The binder covers a mostly helical surface of a DUF86 domain-containing protein from Bacteroidota. That surface includes an adjoining loop and mixes hydrophobic side chains with polar and charged ones. The binder is a nanobody (VHH) of 121 residues, numbered sequentially along the chain rather than by an antibody scheme. All structures and binding outcomes here are computed predictions, not assay results.

Target sequence: MKRNLGDRERLLHILEAIENIESFLESIDFDEFIGSKLHRAATERQLEIIGEATAAISDELKAKYAEVEWQPIKRFRNIIVHEYFGISIQILWGVVQKELPILKAQIQQIIKDLN

Starting nanobody: EVQLVESGGGLVQPGGSLRLSCAASGSTAGIDYKAWYRQAPGKGRELVAGITREGYTNYADSVKGRFTISRDNAKNTLYLQMNSLRPEDTAVYYCAFIEGGGWSGEVPIYWGQGTLVTVSS

Predicted structure:
Amino acid sequence: MKRNLGDRERLLHILEAIENIESFLESIDFDEFIGSKLHRAATERQLEIIGEATAAISDELKAKYAEVEWQPIKRFRNIIVHEYFGISIQILWGVVQKELPILKAQIQQIIKDLN
Amino acid sequence: EVQLVESGGGLVQPGGSLRLSCAASGSTAGIDYKAWYRQAPGKGRELVAGITREGYTNYADSVKGRFTISRDNAKNTLYLQMNSLRPEDTAVYYCAFIEGGGWSGEVPIYWGQGTLVTVSS
């Protein structure tokens, strides 16, 4: 019984969103990121898409690939960050620089396993 | 636990320069961002300058070209070189060491006690 027909599509949406962020921020350093509402808004929108797609993935697949931080990723779009000026931008940048490469590799492996 | 002690504040004339130092003690292994904040009387605390673990820097628009953040990892010390000081730079300056951001969105912050900078003729 194929209970993950939608899962592959959702994983592809996550991968596409990651690749969009990579494209948007090509050759953009942290200082430029801080100063550009356009790049930040575009990045935030893609992270929202990642969270939405993550929420739609089946619990069965999530249990099989428990090394992926499914719950924090899903909730990230809704996290209110109370901070002194500029800290929310550091969180966004940190996710982009440190977490997205890990997630990309994980998503790519899951997609490969579903073939 | 990280403890931070600022130094280098004082009274300076407009157009003058000061160099602030922030000495850290304790483990800084989890720190991804180091920054200077300031708080003028009756105002909120605002970011002045920051530097990431990777060495990327950022500055508030009001200080770009005048202030330079730097660090000495061997001495576990953060610096702020402040040039061309203006009366509006008058504030208590705080050093902050900030643990890494991740999917959780929580960001623990360690603060120093602050050092007063007064720019006045």
């Amino acid at each position: 019984m194929k209970r993950n027909l939608g899962d592959r599509e959702r994983l592809l949406h996550i991968l596409e969103a990651i690749e969009n962020i990579e494209s948007f921020l090509e050759s953009i350093d942290f200082d430029e990121f801080i100063g550009s509402k356009l790049h930040r808004a575009a990045t935030e929108r893609q992270l929202e898409i990642i969270g939405e797609a993550t929420a739609a993935i089946s619990d069965e697949l999530k249990a099989k690939y428990a090394e992926v931080e499914w719950q924090p990723i899903k909730r990230f779009r809704n996290i209110i960050v109370h901070e002194y000026f500029g800290i929310s931008i550091q969180i966004l940048w940190g996710v982009v620089q440190k977490e997205l490469p890990i997630l990309k590799a994980q998503i790519q492996q899951i997609i490969k396993d579903l073939n | 636990e990280v403890q931070l002690v600022e130094s280098g504040g004082g009274l300076v004339q407009p157009g003058g320069s000061l160099r602030l130092s922030c000495a850290a003690s304790g483990s800084t292994a989890g720190i991804d961002y180091k920054a200077w904040y300031r708080q003028a009387p009756g105002k909120g605390r605002e970011l002045v300058a920051g530097i990431t673990r990777e060495g990327y820097t950022n500055y508030a628009d009001s200080v770009k070209g005048r202030f330079t953040i730097s660090r000495d990892n061997a001495k576990n010390t953060l610096y702020l070189q402040m040039n061309s000081l203006r009366p509006e730079d008058t504030a208590v300056y705080y050093c902050a060491f900030i643990e890494g951001g991740g999917w959780s969105g929580e960001v623990p912050i360690y603060w120093g006690q602050g050092t007063l900078v007064t720019v006045s003729s």

Every mutation is in the binder. Each mutant is made from the incumbent, the best design so far, and compared with it.

## Mutant 1: G105V

Does binding survive G105V intact?

Result: Yes, predicted binding is about the same. Gly105 in CDR3 only grazes the target's Ile79 and Ile91, while valine rests against Phe76 and Ile79. The hydrophobic side chain suits these neighbours but brings no clear benefit, so the starting design remains the incumbent.

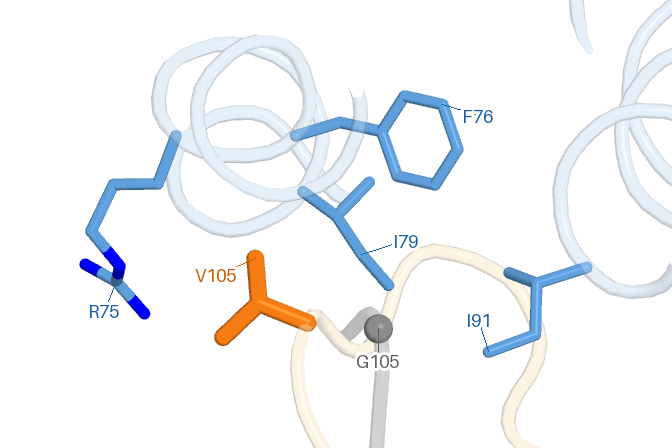
G105V is shown near the target's Phe76, Ile79 and Ile91, with the old side chain gray, the new one orange and target residues blue. Each close-up shows one of several predicted models, with close polar atoms joined by dashes; the description keeps to bonds found in a majority of the models.

## Mutant 2: W103M

If W103M were the only difference from the incumbent, would binding remain the same?

Result: No, it is predicted to decrease. Trp103 in CDR3 sits in a largely hydrophobic pocket formed by the target's Leu47, Glu69, Pro72, Ile73, Phe76, Val95, Glu99, Leu100 and Leu103. With methionine, the binder cannot be placed reliably. A slim, flexible chain probably cannot replace the broad indole ring, and tryptophan stays.

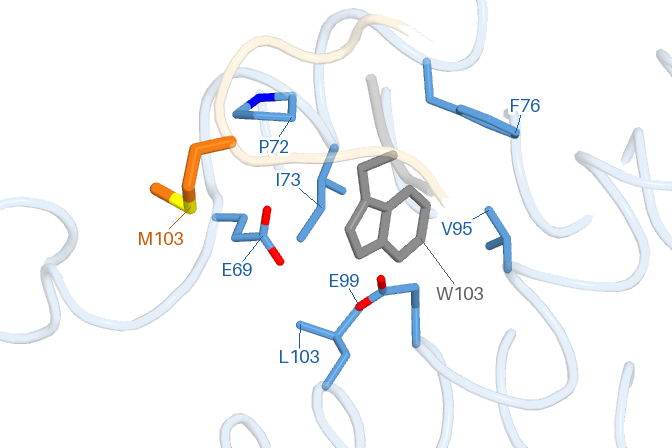
W103M is laid onto the earlier design's pose, among target residues including Pro72, Ile73, Phe76 and Val95.

## Mutant 3: P108L

Is this binder improved by P108L?

Result: It appears so in the prediction, and the mutant becomes the incumbent. Neither proline nor leucine at this CDR3 position keeps hold of the target, so direct contact does not explain the gain.

Removing proline's backbone constraint may let the loop settle differently. The binder's Tyr33 gains contact with the target's Ile87, and its Val107 with Tyr84, while its Ile109 leaves Ile87. The binder's Arg53 also comes near the target's Lys98, another positive charge.

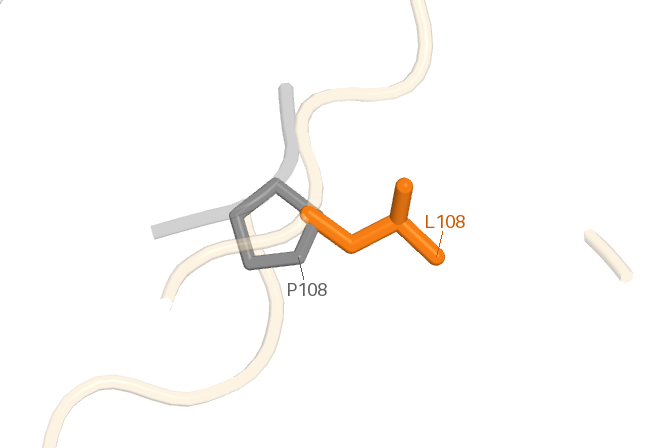
P108L is shown with no target residue close enough to be drawn.

## Mutant 4: G100L

Does binding survive G100L intact?

Result: Yes, and it is predicted to improve. Gly100 in CDR3 has no lasting contact with the target, whereas leucine lies against the target's Gln90. Its branched side chain plausibly covers surface that glycine leaves bare. Leu100 joins Leu108 in the incumbent.

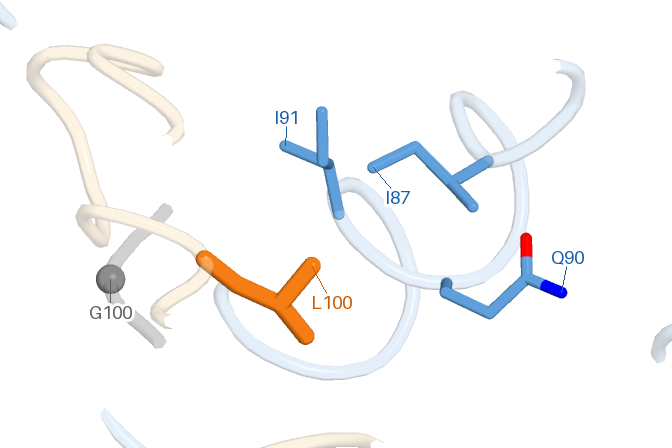
G100L is shown beside the target's Ile87, Gln90 and Ile91.

## Mutant 5: L100A

With L100A as the only difference, would binding remain the same?

Result: No, predicted binding decreases. Alanine loses the contact that leucine makes with the target's Gln90. Together with the glycine comparison, this suggests that the position needs enough side chain to reach the target. Leucine stays.

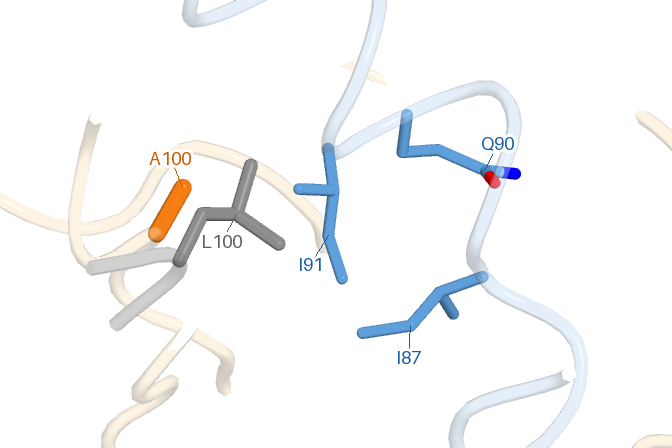
L100A is shown beside the target's Ile87, Gln90 and Ile91.

## Mutant 6: Y33Q+I109E

Is this binder improved by Y33Q+I109E?

Result: It appears not; predicted binding worsens sharply, and both mutations are dropped. Tyr33 in CDR1 lies against the target's Ile87 and Gln90 and hydrogen-bonds to the latter. Glutamine keeps the Gln90 interactions but loses Ile87.

In CDR3, Ile109 leans on the target's Phe85, while glutamate only brushes Ile87. The binder's Tyr37 and Trp111 also lose Phe85. Both polar replacements give up hydrophobic contact, and their shares of the loss cannot be separated.

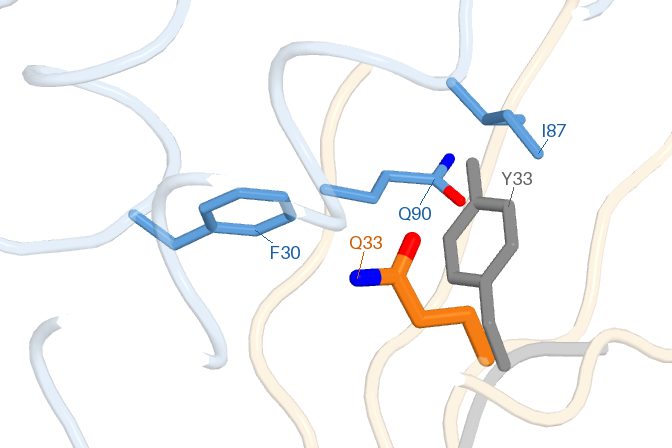
Y33Q is shown near the target's Phe30, Ile87 and Gln90.

## Mutant 7: T52L+R53N

Does binding survive T52L+R53N intact?

Result: Yes, and modelled binding improves, so both CDR2 mutations enter the incumbent. Leucine, like threonine, meets the target's Phe30, but offers that ring a more hydrophobic partner. Neither Arg53 nor Asn53 makes a persistent contact.

The binder's Glu54 gains a salt bridge to the target's Lys98, perhaps helped by the removal of the neighbouring positive charge. Either mutation, or both, could account for the gain.

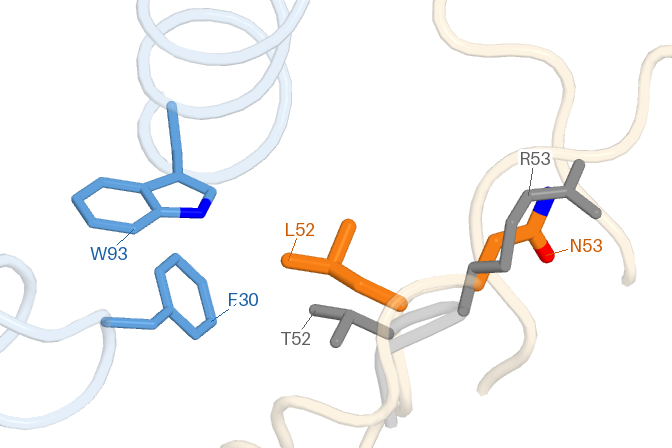
T52L+R53N is shown with the target's Phe30 and Trp93.

## Mutant 8: W103Y

If W103Y were the only difference from the incumbent, would binding remain the same?

Result: No, it is predicted to fall steeply. Tryptophan occupies the pocket around the target's Ile73, Phe76 and Val95, but tyrosine, like methionine, yields no dependable binding position. An aromatic ring alone seems insufficient, and the size and shape of the indole probably matter. Trp103 stays.

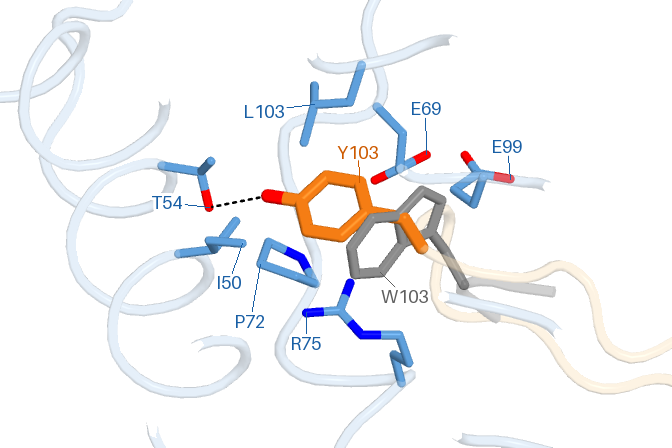
W103Y is shown with target residues including Glu69, Pro72, Arg75, Glu99 and Leu103.

## Mutant 9: L52H

Is this binder improved by L52H?

Result: It appears not; predicted binding worsens. Histidine keeps leucine's contact with the target's Phe30, reaches Gln90 and hydrogen-bonds to that residue's backbone. The added contacts do not explain the decline, though partly burying a polar ring may cost more than the bond returns. The incumbent keeps Leu52.

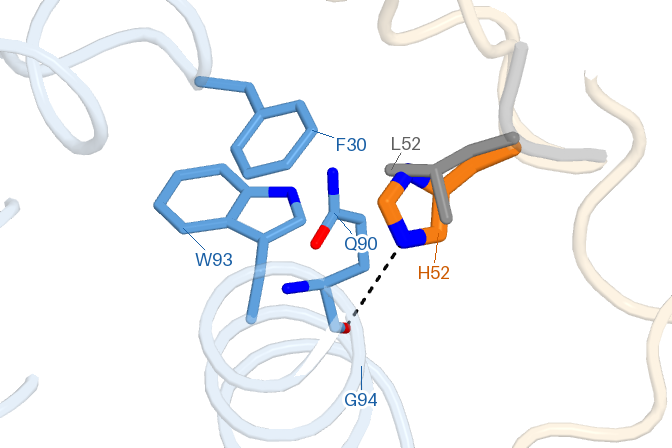
L52H is shown with the target's Phe30, Gln90, Trp93 and Gly94.

## Mutant 10: Y56K+S104N

Does binding survive Y56K+S104N intact?

Result: No, it weakens in the prediction. At position 56 in CDR2, both tyrosine and lysine touch the target's Phe30. In CDR3, Ser104 skims the target's Pro72 and Ile79, while asparagine settles against Pro72.

The binder's Glu54 loses its salt bridge to the target's Lys98. That loss, or trading an aromatic partner of Phe30 for a charged one, may be responsible. Neither mutation is tested alone, and neither is kept.

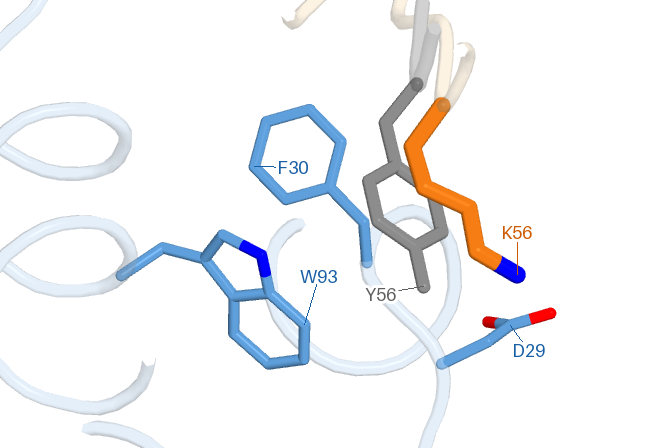
Y56K is shown near the target's Asp29, Phe30 and Trp93.

## Mutant 11: D32I+N58Q

If only D32I+N58Q set the binder apart from the incumbent, would binding remain the same?

Result: No, a large decrease is predicted, and the pair is dropped. Asp32 in CDR1 forms a salt bridge with the target's Lys98, whereas uncharged isoleucine only grazes Gln90, Ile91 and Lys98. In CDR2, Gln58 keeps asparagine's contact with the target's Phe30 but loses Ile34.

The binder's Glu54 also parts from Lys98, and its Leu100 shifts from the target's Gln90 and Ile91 to Gly94. Losing both salt bridges is a plausible cause, although neither mutation can be singled out.

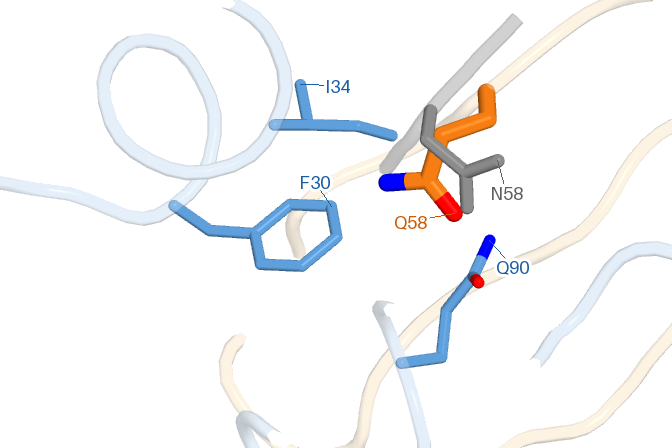
N58Q is shown with the target's Phe30, Ile34 and Gln90.

## Mutant 12: T57Y+G102W

Is this binder improved by T57Y+G102W?

Result: It appears not; computed binding worsens. Position 57 in CDR2 stays at the fringe of the target's Phe30 and Asp31 with either residue. In CDR3, tryptophan replaces glycine's glancing contacts with broad ones across the target's Ile91, Gly94, Val95, Lys98 and Glu99.

Meanwhile the binder's Asp32, Asn58 and Ile98 lose the target's Lys98, Ile34 and Ile87, respectively. Added bulk may be displacing established contacts, though the two mutations are not separated. The incumbent stands.

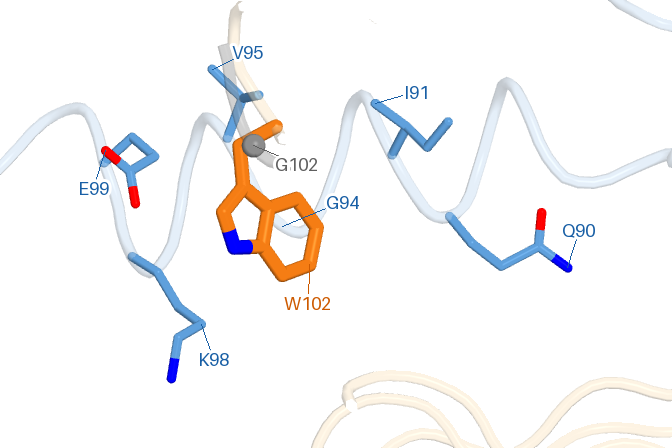
G102W is shown among target residues including Ile91, Val95, Lys98 and Glu99.

## Mutant 13: D32W+Y56F

Does binding survive D32W+Y56F intact?

Result: No, it is expected to weaken. Trp32 gives up aspartate's salt bridge to the target's Lys98 and lies against Gln90, Ile91 and Gly94. Phe56 retains tyrosine's contact with the target's Phe30 and adds Asp29.

Again the binder's Glu54 loses Lys98, and its Leu100 leaves the target's Gln90, this time for Gly94 and Val95. Both pairs that remove Asp32 fare worse, which suggests that its charge is useful without proving it. Neither mutation is kept.

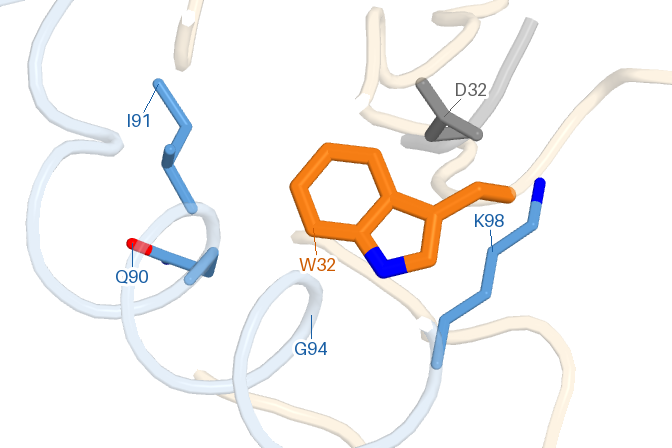
D32W is shown beside the target's Gln90, Ile91, Gly94 and Lys98.

## Mutant 14: Y33S

With Y33S as the only difference, would binding remain the same?

Result: No, predicted binding drops sharply. Serine still hydrogen-bonds to the target's Gln90, but lacks the ring that tyrosine lays against Ile87 and Gln90. The bond alone seems insufficient, and Tyr33 stays.

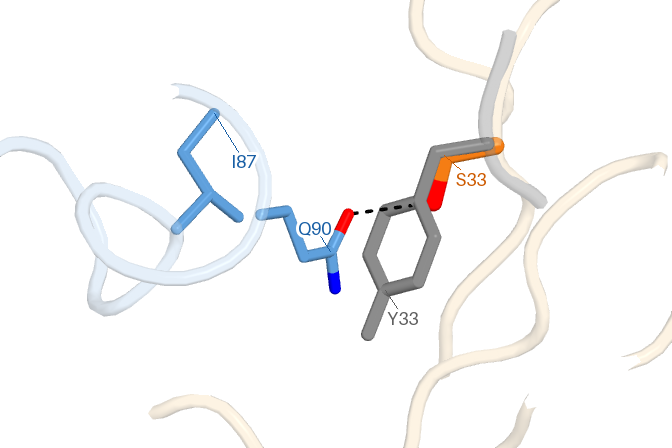
Y33S is shown with the target's Ile87 and Gln90.

## Mutant 15: Y33P

Is this binder improved by Y33P?

Result: It appears not; predicted binding is much worse. Proline loses the target's Ile87 and the hydrogen bond to Gln90, which it now hardly reaches. The binder's Glu54 and Leu100 also lose the target's Lys98 and Gln90, respectively, so the rigid residue may disturb its surroundings too. The incumbent is unchanged.

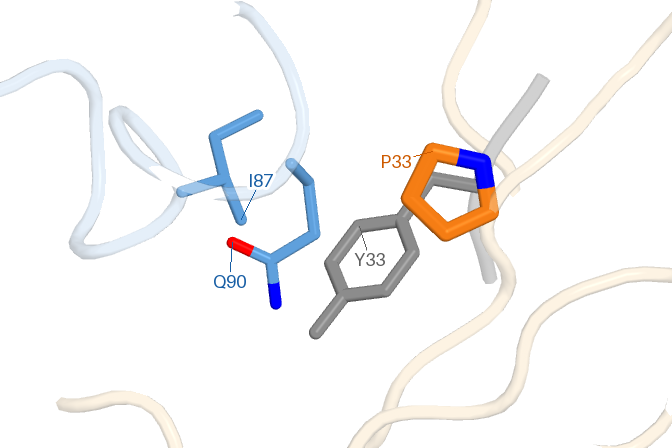
Y33P is shown with the target's Ile87 and Gln90.

## Mutant 16: N58D

Does binding survive N58D intact?

Result: Yes, modelled binding is essentially unchanged. Aspartate has nearly the shape of asparagine, keeps its contacts with the target's Phe30 and Ile34, and adds a hydrogen bond to Gln90. The cost of partly shielding a charge from water may offset that bond. The incumbent retains Asn58.

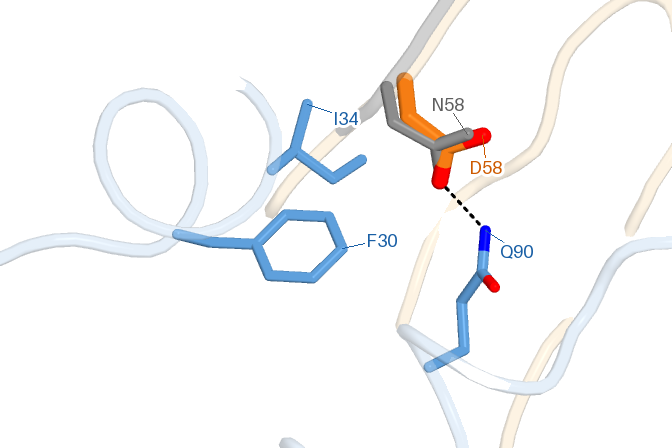
N58D is shown with the target's Phe30, Ile34 and Gln90.

## Mutant 17: Y33E

If Y33E were the only difference from the incumbent, would binding remain the same?

Result: No, it is predicted to decrease greatly. Glutamate touches and hydrogen-bonds to the target's Gln90 but misses Ile87, and the salt bridge between the binder's Glu54 and the target's Lys98 disappears. Every replacement tried for Tyr33 loses Ile87, which points to the ring's hydrophobic contact as important. Tyrosine stays.

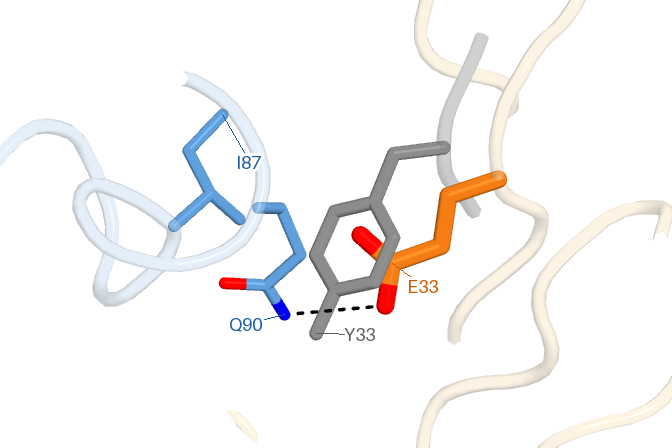
Y33E is shown with the target's Ile87 and Gln90.

## Mutant 18: L100P

Is this binder improved by L100P?

Result: It appears not; predicted binding worsens greatly. In this incumbent, Leu100 rests against the target's Gln90 and Ile91, while proline holds no lasting contact. Like glycine and alanine it seems to lack the reach, and it may also strain the CDR3 backbone. Leucine stays.

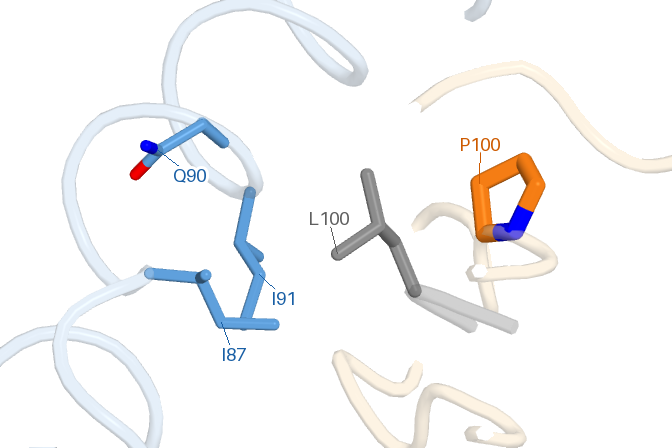
L100P is shown beside the target's Ile87, Gln90 and Ile91.

## Mutant 19: L52F+V107M

Does binding survive L52F+V107M intact?

Result: No, it weakens in the model. Phe52 extends leucine's contact with the target's Phe30 to Gln90 and Trp93. In CDR3, Met107 keeps valine's contact with the target's Ile87 but trades Ile91 for Tyr84 and Phe85.

The binder's Lys64 gains a salt bridge to the target's Asp31, yet its Tyr33 loses Ile87. One or both larger side chains may shift the fit at that contact's expense. The pair is dropped.

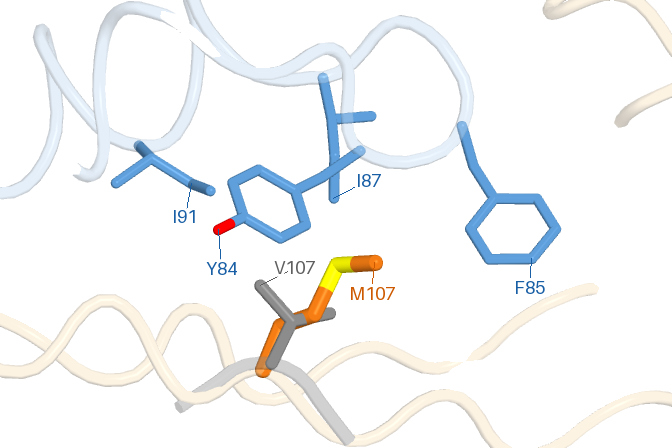
V107M is shown with the target's Tyr84, Phe85, Ile87 and Ile91.

## The best design and what the target favors

The best design carries T52L+R53N+G100L+P108L. It is predicted to bind far better than the starting nanobody, and its interface is modelled with confidence.

Final nanobody: EVQLVESGGGLVQPGGSLRLSCAASGSTAGIDYKAWYRQAPGKGRELVAGILNEGYTNYADSVKGRFTISRDNAKNTLYLQMNSLRPEDTAVYYCAFIELGGWSGEVLIYWGQGTLVTVSS

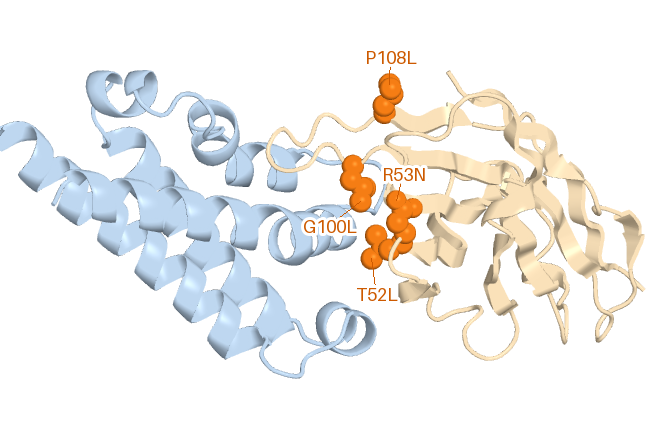
The whole final complex is shown with the target pale blue, the binder pale orange and the side chains that differ from the start as orange spheres.

The predictions favor tryptophan at binder position 103, filling the pocket around the target's Ile73, Phe76 and Val95. They favor tyrosine at 33, which combines contact with the target's Ile87 and a hydrogen bond to Gln90. Leucine is preferred at 100, where it reaches the target's Gln90 and Ile91, and at 108, where its benefit seems indirect.

Around these, the favored design sets its Leu52, Tyr56 and Asn58 against the target's Phe30, with Leu52 supported alongside Asn53. Its hydrophobic Ile98, Val107 and Ile109 cover the target's Phe85, Ile87 and Ile91, and its framework Tyr37 hydrogen-bonds to the Phe85 backbone. Acidic side chains at binder positions 32 and 54 pair with the target's Lys98, although their value is not isolated.

The predictions argue against replacing the binder's Trp103 or Tyr33, shortening its Leu100, or putting histidine at 52. They also discourage added bulk that displaces existing contacts. Extra contacts and hydrogen bonds do not by themselves improve predicted binding on this surface.